The starting design is an antibody Fv directed at a protein of the actinorhodin polyketide synthase from Actinomycetes.

Target: MSQFTIDDLKRIMRECAGEDEGVDLDGDIGGVPFDQLGYDSLALLETAARVEREFRVSLPDGLVGDVDTPAAFVAFVNGRFLAQTG

Starting design: VH: QVQLQESGPGLVKPSQTLSLTCSFSGFSIASSYSPFGWIRQPSGKGLEWLAHIDYDDDKYYNPSLKSRLTISKDTSKNQVSLKITSVTAADTAVYFCARIKQYFRDIKSWGQGTLVTVSS VL: DIQMTQSTSSLSASVGDRVTITCRASQSVGNFLNWYQQKPGKAVKLLIYWYNLRASGVPSRFSGSGSGTDYTLTISSLQQEDFATYFCQQSYNNAWTFGQGTKLEIK

Here is the predicted structure of the unmutated complex.
Amino acid sequence: MSQFTIDDLKRIMRECAGEDEGVDLDGDIGGVPFDQLGYDSLALLETAARVEREFRVSLPDGLVGDVDTPAAFVAFVNGRFLAQTG
Amino acid sequence: QVQLQESGPGLVKPSQTLSLTCSFSGFSIASSYSPFGWIRQPSGKGLEWLAHIDYDDDKYYNPSLKSRLTISKDTSKNQVSLKITSVTAADTAVYFCARIKQYFRDIKSWGQGTLVTVSS
Amino acid sequence: DIQMTQSTSSLSASVGDRVTITCRASQSVGNFLNWYQQKPGKAVKLLIYWYNLRASGVPSRFSGSGSGTDYTLTISSLQQEDFATYFCQQSYNNAWTFGQGTKLEIK
């Protein structure tokens, strides 16, 4: 199974932005809080749902409000893969 | 910007009730799933969790202090409060309010702390 | 009641050193293990949550590791501003407990 990467997250986040062309994810965003990237709780829930579907991983409902940066989100998701495949 | 501010009496006499209030700004506790709570630290000593209250008003207390503690949430004032009854010198500490994460239950944000001294 | 033990109460180190602080739980805490930094006159700061997730704004030199009962905070290249007291905390159950703290002092 492939690892989940920051680039995977960026792609999915761009898809979840909808028609908002102002979202800039091209830089080093790993440490930037999601709210400073323009992502509210609903956008993050949609992002998490797409990650679950595409990567076949289960994410806790409360996770989205508790992880504040893309790097933390990527790290948690990859930890779920190891637990699920092991 | 989320801010937490403790307010307390400074000085309390033994056997009285200590009342503490945490005021929040930058978000509404009424629309938050975050638990809120209280931690204390006696001078030169470690941190001790006292109580927390979940979004649905479930309350959790440190078992060694449970009979003396009351935590409450007032969403109309955007405040969380703690009362400690029958105080002694052992209750002298800096008191911190805390915003707690829903899933991970770590303390995301701490107030600056307020010193309470129990003395005659 | 889950007891959290930081076996070292004080460490001396120099700027640039790699520092490791350990924390042991009396039972498994399922990776619900968090690290905080406390400096005199400053608000307590979350560094690491869920054993290895770095909080927003925390420098990358801070990292967490461990599992089950044994957890470690590592500072890869110590800076002047890192001299502080570090606490671990379990958030596994609803009766949260802290380690007694490890004070990191300049050598």

All structures, and every judgement of a mutation's effect on binding, are computed rather than measured. Binder residues are marked VH or VL, and numbering is sequential along each chain.

CDR-H3 centres on target Asp66, to which VH Lys101, Gln102, Tyr103 and Phe104 all hydrogen-bond, the last three through their backbones. The two rings also cover a largely nonpolar patch around target Phe76. Alongside, VL Trp50 and Leu53 rest on the helix bearing that residue, while VL Tyr49 and Ser56 hydrogen-bond to target Asp68.

## Trial 1

VH Y103S removes a ring that lies against target Pro60, Gly62 and Phe76. The prediction flags a possible loss of affinity. No reliable pose emerges. Serine could keep the backbone hydrogen bond, so lost ring packing is the likely cause.

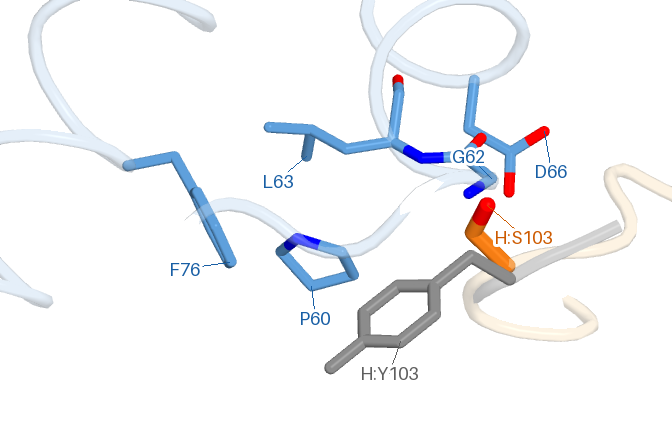
VH Y103S on the starting pose near target Pro60, Gly62 and Phe76, with the old side chain gray, the new one orange and target residues blue. Only one of the repeated predictions is pictured each time, with dashes for its possible hydrogen bonds; some don't hold up in repeat predictions, and the text doesn't count them.

## Trial 2

VH F104Y adds a hydroxyl to a ring touching target Leu63, Asp66, Val67 and Phe76, while VL Y49R/S56L replaces both partners of target Asp68. Modelled binding drops. The variant cannot be placed with confidence, but burying a hydroxyl among nonpolar groups may be costly.

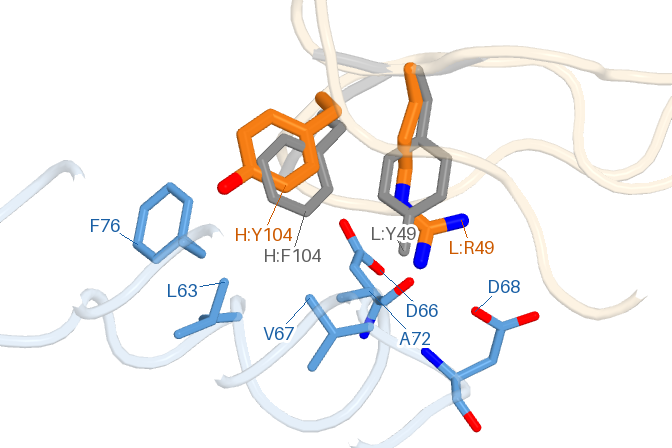
VH F104Y and VL Y49R on the starting pose, near target Leu63, Asp68 and Phe76.

## Trial 3

VH F104Y now accompanies VL L53W/S56D. VL Leu53 contacts target Ala72, Ala75 and Phe76, and the VL Ser56 backbone bonds to target Asp68. In the model, the combination appears to impair binding. Its pose is uncertain; tryptophan might crowd the helix, and aspartate might repel target Asp68.

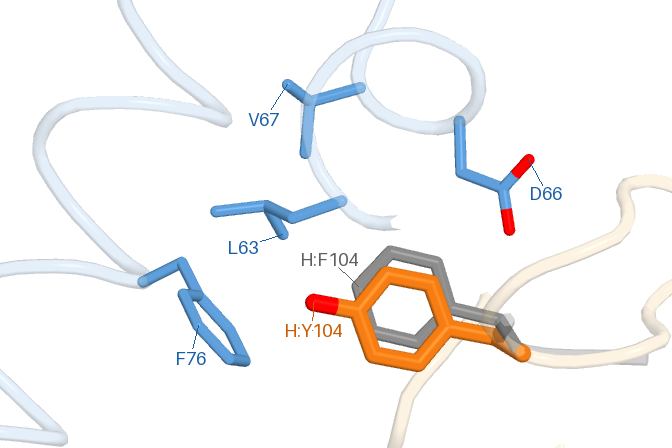
VH F104Y on the starting pose, among target Leu63, Asp66, Val67 and Phe76.

## Trial 4

VH Q102L/K108A changes a backbone partner of target Asp66 and a lysine with no stable contact, and VL L53T shortens the leucine on the helix. Relative to the current lead, the prediction is that this variant probably binds worse. No dependable structure results, though less positive charge could be a handicap against this acidic target.

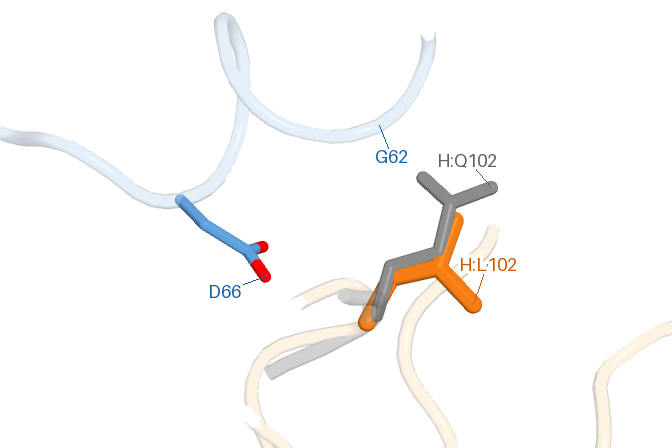
VH Q102L on the starting pose, near target Gly62 and Asp66.

## Trial 5

VH Y103H and VL Y49N/L53I alter the ring beside target Pro60, a framework partner of target Asp68 and the leucine on the helix. Affinity is estimated to be lower than the current lead's. The geometry is unresolved, but both tyrosine replacements are shorter and may fail to reach their partners.

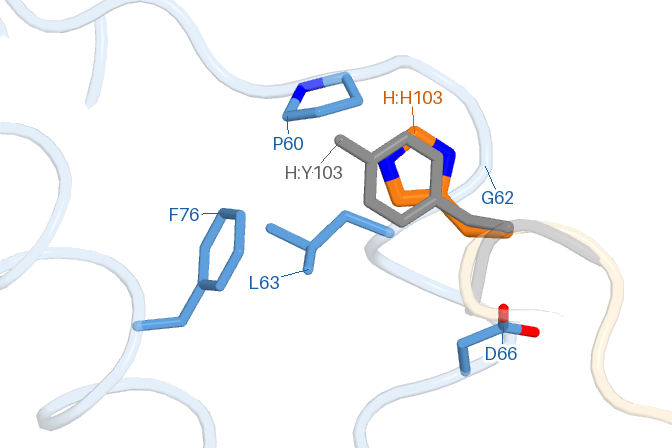
VH Y103H on the starting pose, near target Pro60, Gly62 and Phe76.

## Trial 6

VH D54Y joins VL L53I/W96L. Of the original residues, only VL Leu53 touches the target consistently. The model flags a possible affinity loss and offers no firm pose. Isoleucine may fit the helix less well, or the other mutations may disturb support for the binding loops.

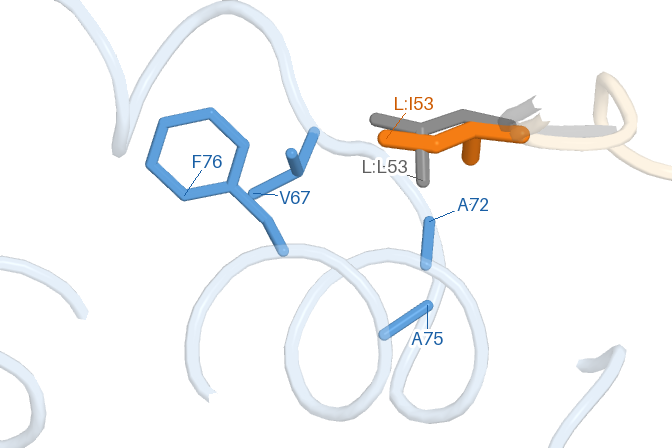
VL L53I on the starting pose, beside target Ala72, Ala75 and Phe76.

## Trial 7

VH K101W replaces a lysine bonded to the backbone of target Asp66, and VL Y49W/S56N changes both partners of target Asp68. Binding falls, according to the model. Contacts cannot be assigned, but two bulky indoles and a lost positive charge plausibly suit this acidic stretch poorly.

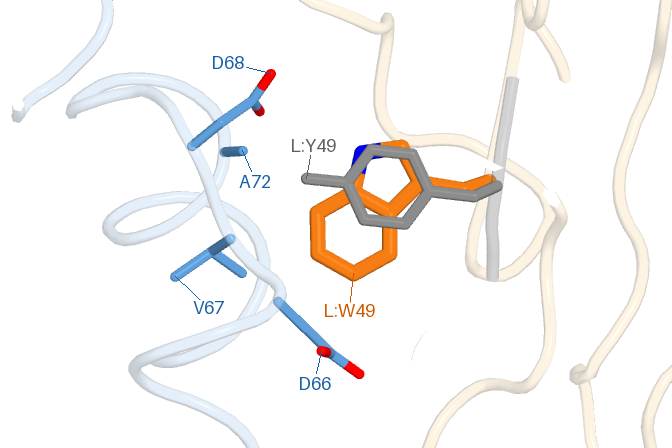
VL Y49W on the starting pose, near target Asp66, Val67 and Asp68.

## Trial 8

VL Y49N/L53I/S56T changes the two partners of target Asp68 and the leucine over target Ala72. The computation suggests it probably binds worse than the current lead. No clear pose is available. Every variant containing VL L53I has ranked lower, but none tests it alone.

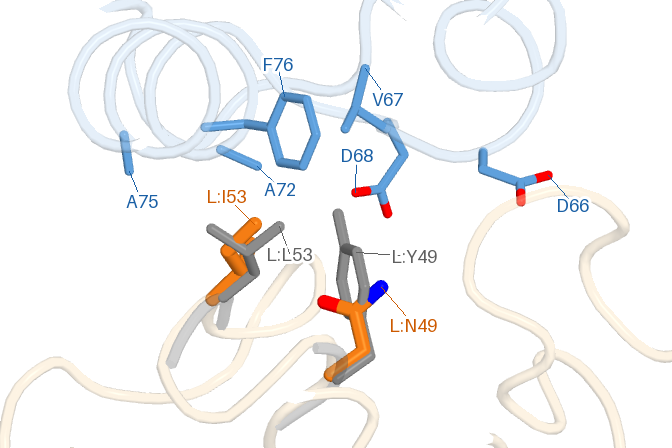
VL Y49N/L53I on the starting pose, near target Asp68, Ala72 and Phe76.

## Trial 9

VH F104H exchanges the ring against target Leu63, Val67 and Phe76 for a smaller, more polar one. Estimated affinity falls below the current lead's. Although the pose is unsettled, this single mutation suggests that the site prefers a nonpolar ring, which also fits both tyrosine variants.

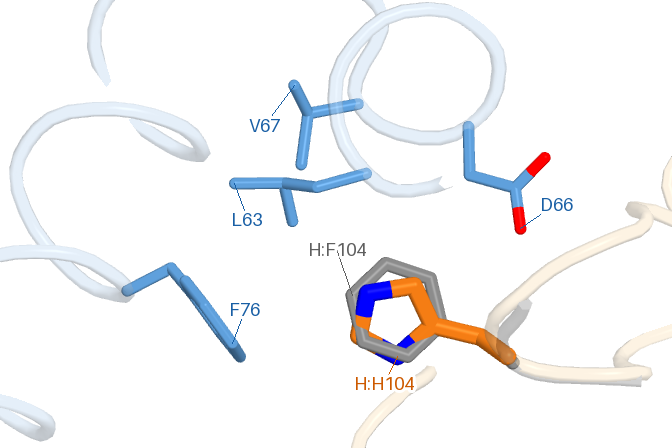
VH F104H on the starting pose, among target Leu63, Val67 and Phe76.

## Trial 10

VH Y33R/Q102K adds two positive charges, and VL W96F shrinks a ring. Only VH Gln102 has a steady contact beforehand, its backbone bond to target Asp66. The prediction flags a possible loss of affinity. No trustworthy contacts explain it, but added positive charge seems not to be enough.

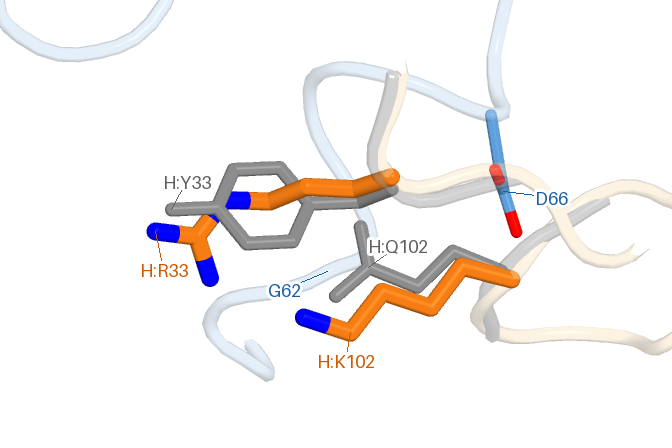
VH Y33R/Q102K on the starting pose, near target Gly62 and Asp66.

## Trial 11

VH F104H and VL W50Y/L53N change three residues that all touch target Phe76. Computed binding drops. The variant has no well-defined pose, but a more polar cover for this patch is a likely reason, as with VH F104H alone.

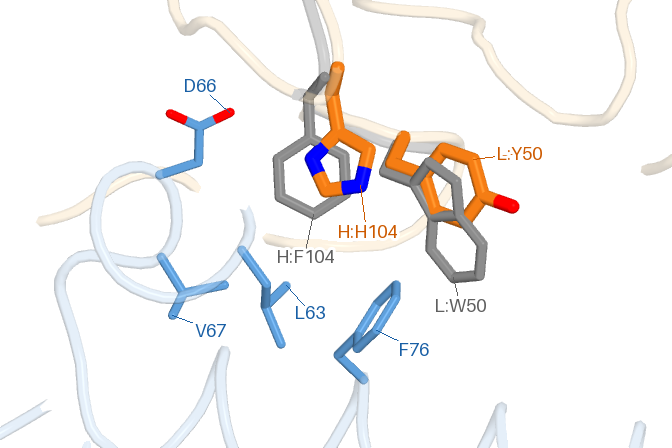
VH F104H and VL W50Y on the starting pose, near target Leu63, Val67 and Phe76.

## Trial 12

VL F32Y adds a hydroxyl to a CDR-L1 ring with no stable target contact. It appears to improve predicted binding, and the variant becomes the current lead.

The tyrosine makes no steady contact either, so its effect is presumably indirect, perhaps through loop positioning. VH Tyr33, Tyr103 and Phe104 gain packing against target Gly62, Asp66 and Ala72, respectively. Meanwhile, VH Lys101 loses its hydrogen bond to target Asp66, VH Phe104 leaves target Leu63, and VL Leu53 leaves target Phe76.

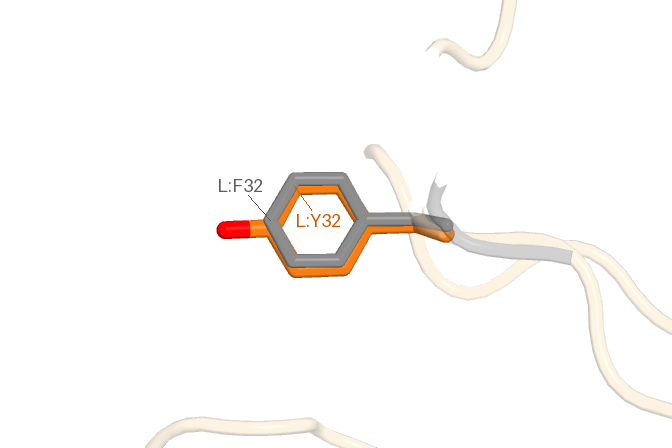
VL F32Y, with the old binder laid onto the new pose and no target residue close enough to draw.

## Trial 13

VH K108R comes with VL W50F/S56G. In the current lead, VH Lys108 grazes target Gly65, VL Trp50 lies on target Ala75 and Phe76, and VL Ser56 brushes target Pro33 and Asp68. The model indicates that the variant probably binds better, and all three mutations carry forward.

VH Arg108 hydrogen-bonds to the backbone of target Gly65. VL Phe50 has no steady contact, and VL Gly56 only skims target Pro33, Asp68 and Thr69. VL Tyr49 bonds to target Asp68, and VH Phe104 trades target Val67 for Ala75. Arginine's longer reach may explain the gain, though it is not isolated here.

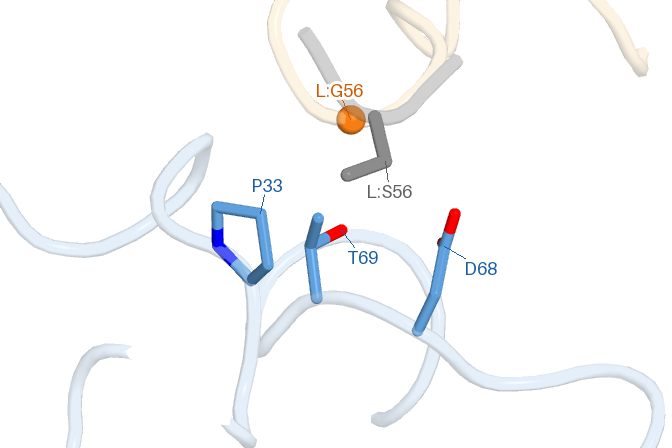
VL S56G beside target Pro33, Asp68 and Thr69.

## Trial 14

VH K101R replaces a lysine resting against target Asp66, while VL F50W/G56S restores the starting residues at two positions now making little or no contact. Affinity is estimated to exceed the current lead's, and this variant takes its place.

VH Arg101 keeps the packing and hydrogen-bonds to the backbone of target Asp66. Both it and VH Arg108 form salt bridges with target Asp68, which loses its bond to VL Tyr49. The restored VL residues touch the target only lightly. Guanidinium groups can engage a backbone carbonyl and a carboxylate together, a plausible source of the gain, although the VL mutations may contribute.

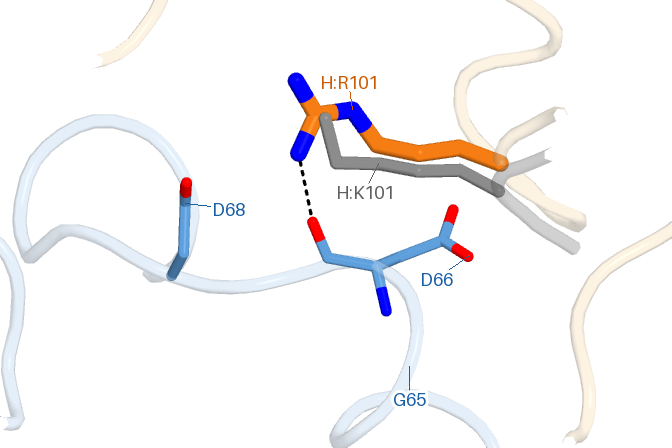
VH K101R with target Gly65, Asp66 and Asp68.

## Trial 15

VH Q102K, now alone, changes a residue whose backbone bonds to target Asp66. The model flags a possible affinity loss, so the current lead stands. That bond survives, but VH Phe104 loses its own bond to target Asp66, and VH Tyr103 shifts its packing from that aspartate to target Leu63. VH Phe104 also exchanges target Ala75 for Val67. The lysine may therefore unsettle its neighbours in the loop.

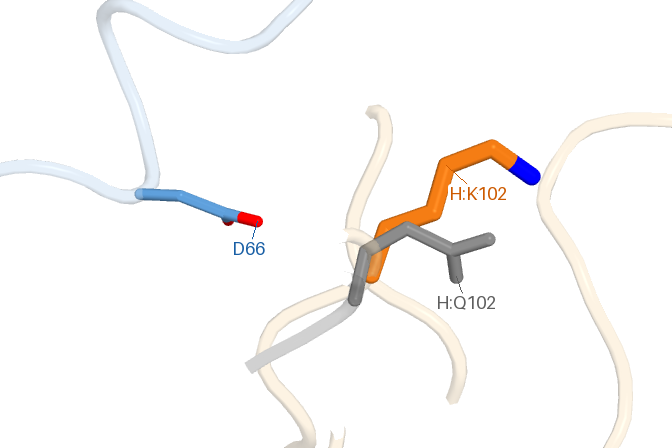
VH Q102K beside target Asp66.

## Final design and target preferences

The best design is the trial 14 variant, which carries VH K101R/K108R and VL F32Y. It is predicted to bind far better than the start, with a confidently modelled interface.

Final design: VH: QVQLQESGPGLVKPSQTLSLTCSFSGFSIASSYSPFGWIRQPSGKGLEWLAHIDYDDDKYYNPSLKSRLTISKDTSKNQVSLKITSVTAADTAVYFCARIRQYFRDIRSWGQGTLVTVSS VL: DIQMTQSTSSLSASVGDRVTITCRASQSVGNYLNWYQQKPGKAVKLLIYWYNLRASGVPSRFSGSGSGTDYTLTISSLQQEDFATYFCQQSYNNAWTFGQGTKLEIK

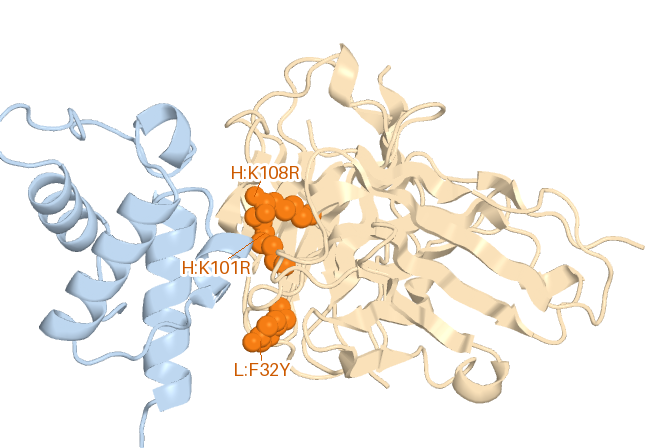
The final complex, with the target pale blue, the binder pale orange and side chains that differ from the start as orange spheres.

The predictions favor an interface carried by CDR-H3, with the backbones of VH Gln102, Tyr103 and Phe104 bonded to target Asp66. They favor a large aromatic side chain at VH 103 over target Pro60, Gly62 and Phe76, and a nonpolar ring at VH 104 against target Ala72, Ala75 and Phe76. Arginines at VH 101 and 108 suit target Asp68 and the nearby backbone. At the edges, VL Leu53 covers target Ala71, Ala72 and Ala75, VH Tyr33 meets target Gly62, and VL Tyr32 seems to help indirectly.

The clearest changes to avoid, each predicted to weaken binding on its own, are serine at VH 103, histidine at VH 104 and lysine at VH 102. Tyrosine at VH 104 and replacements of VL Leu53 also look unfavorable, though they are tested only in combination. Positive charge appears useful where it can reach a specific partner without disturbing the loop's hold on target Asp66.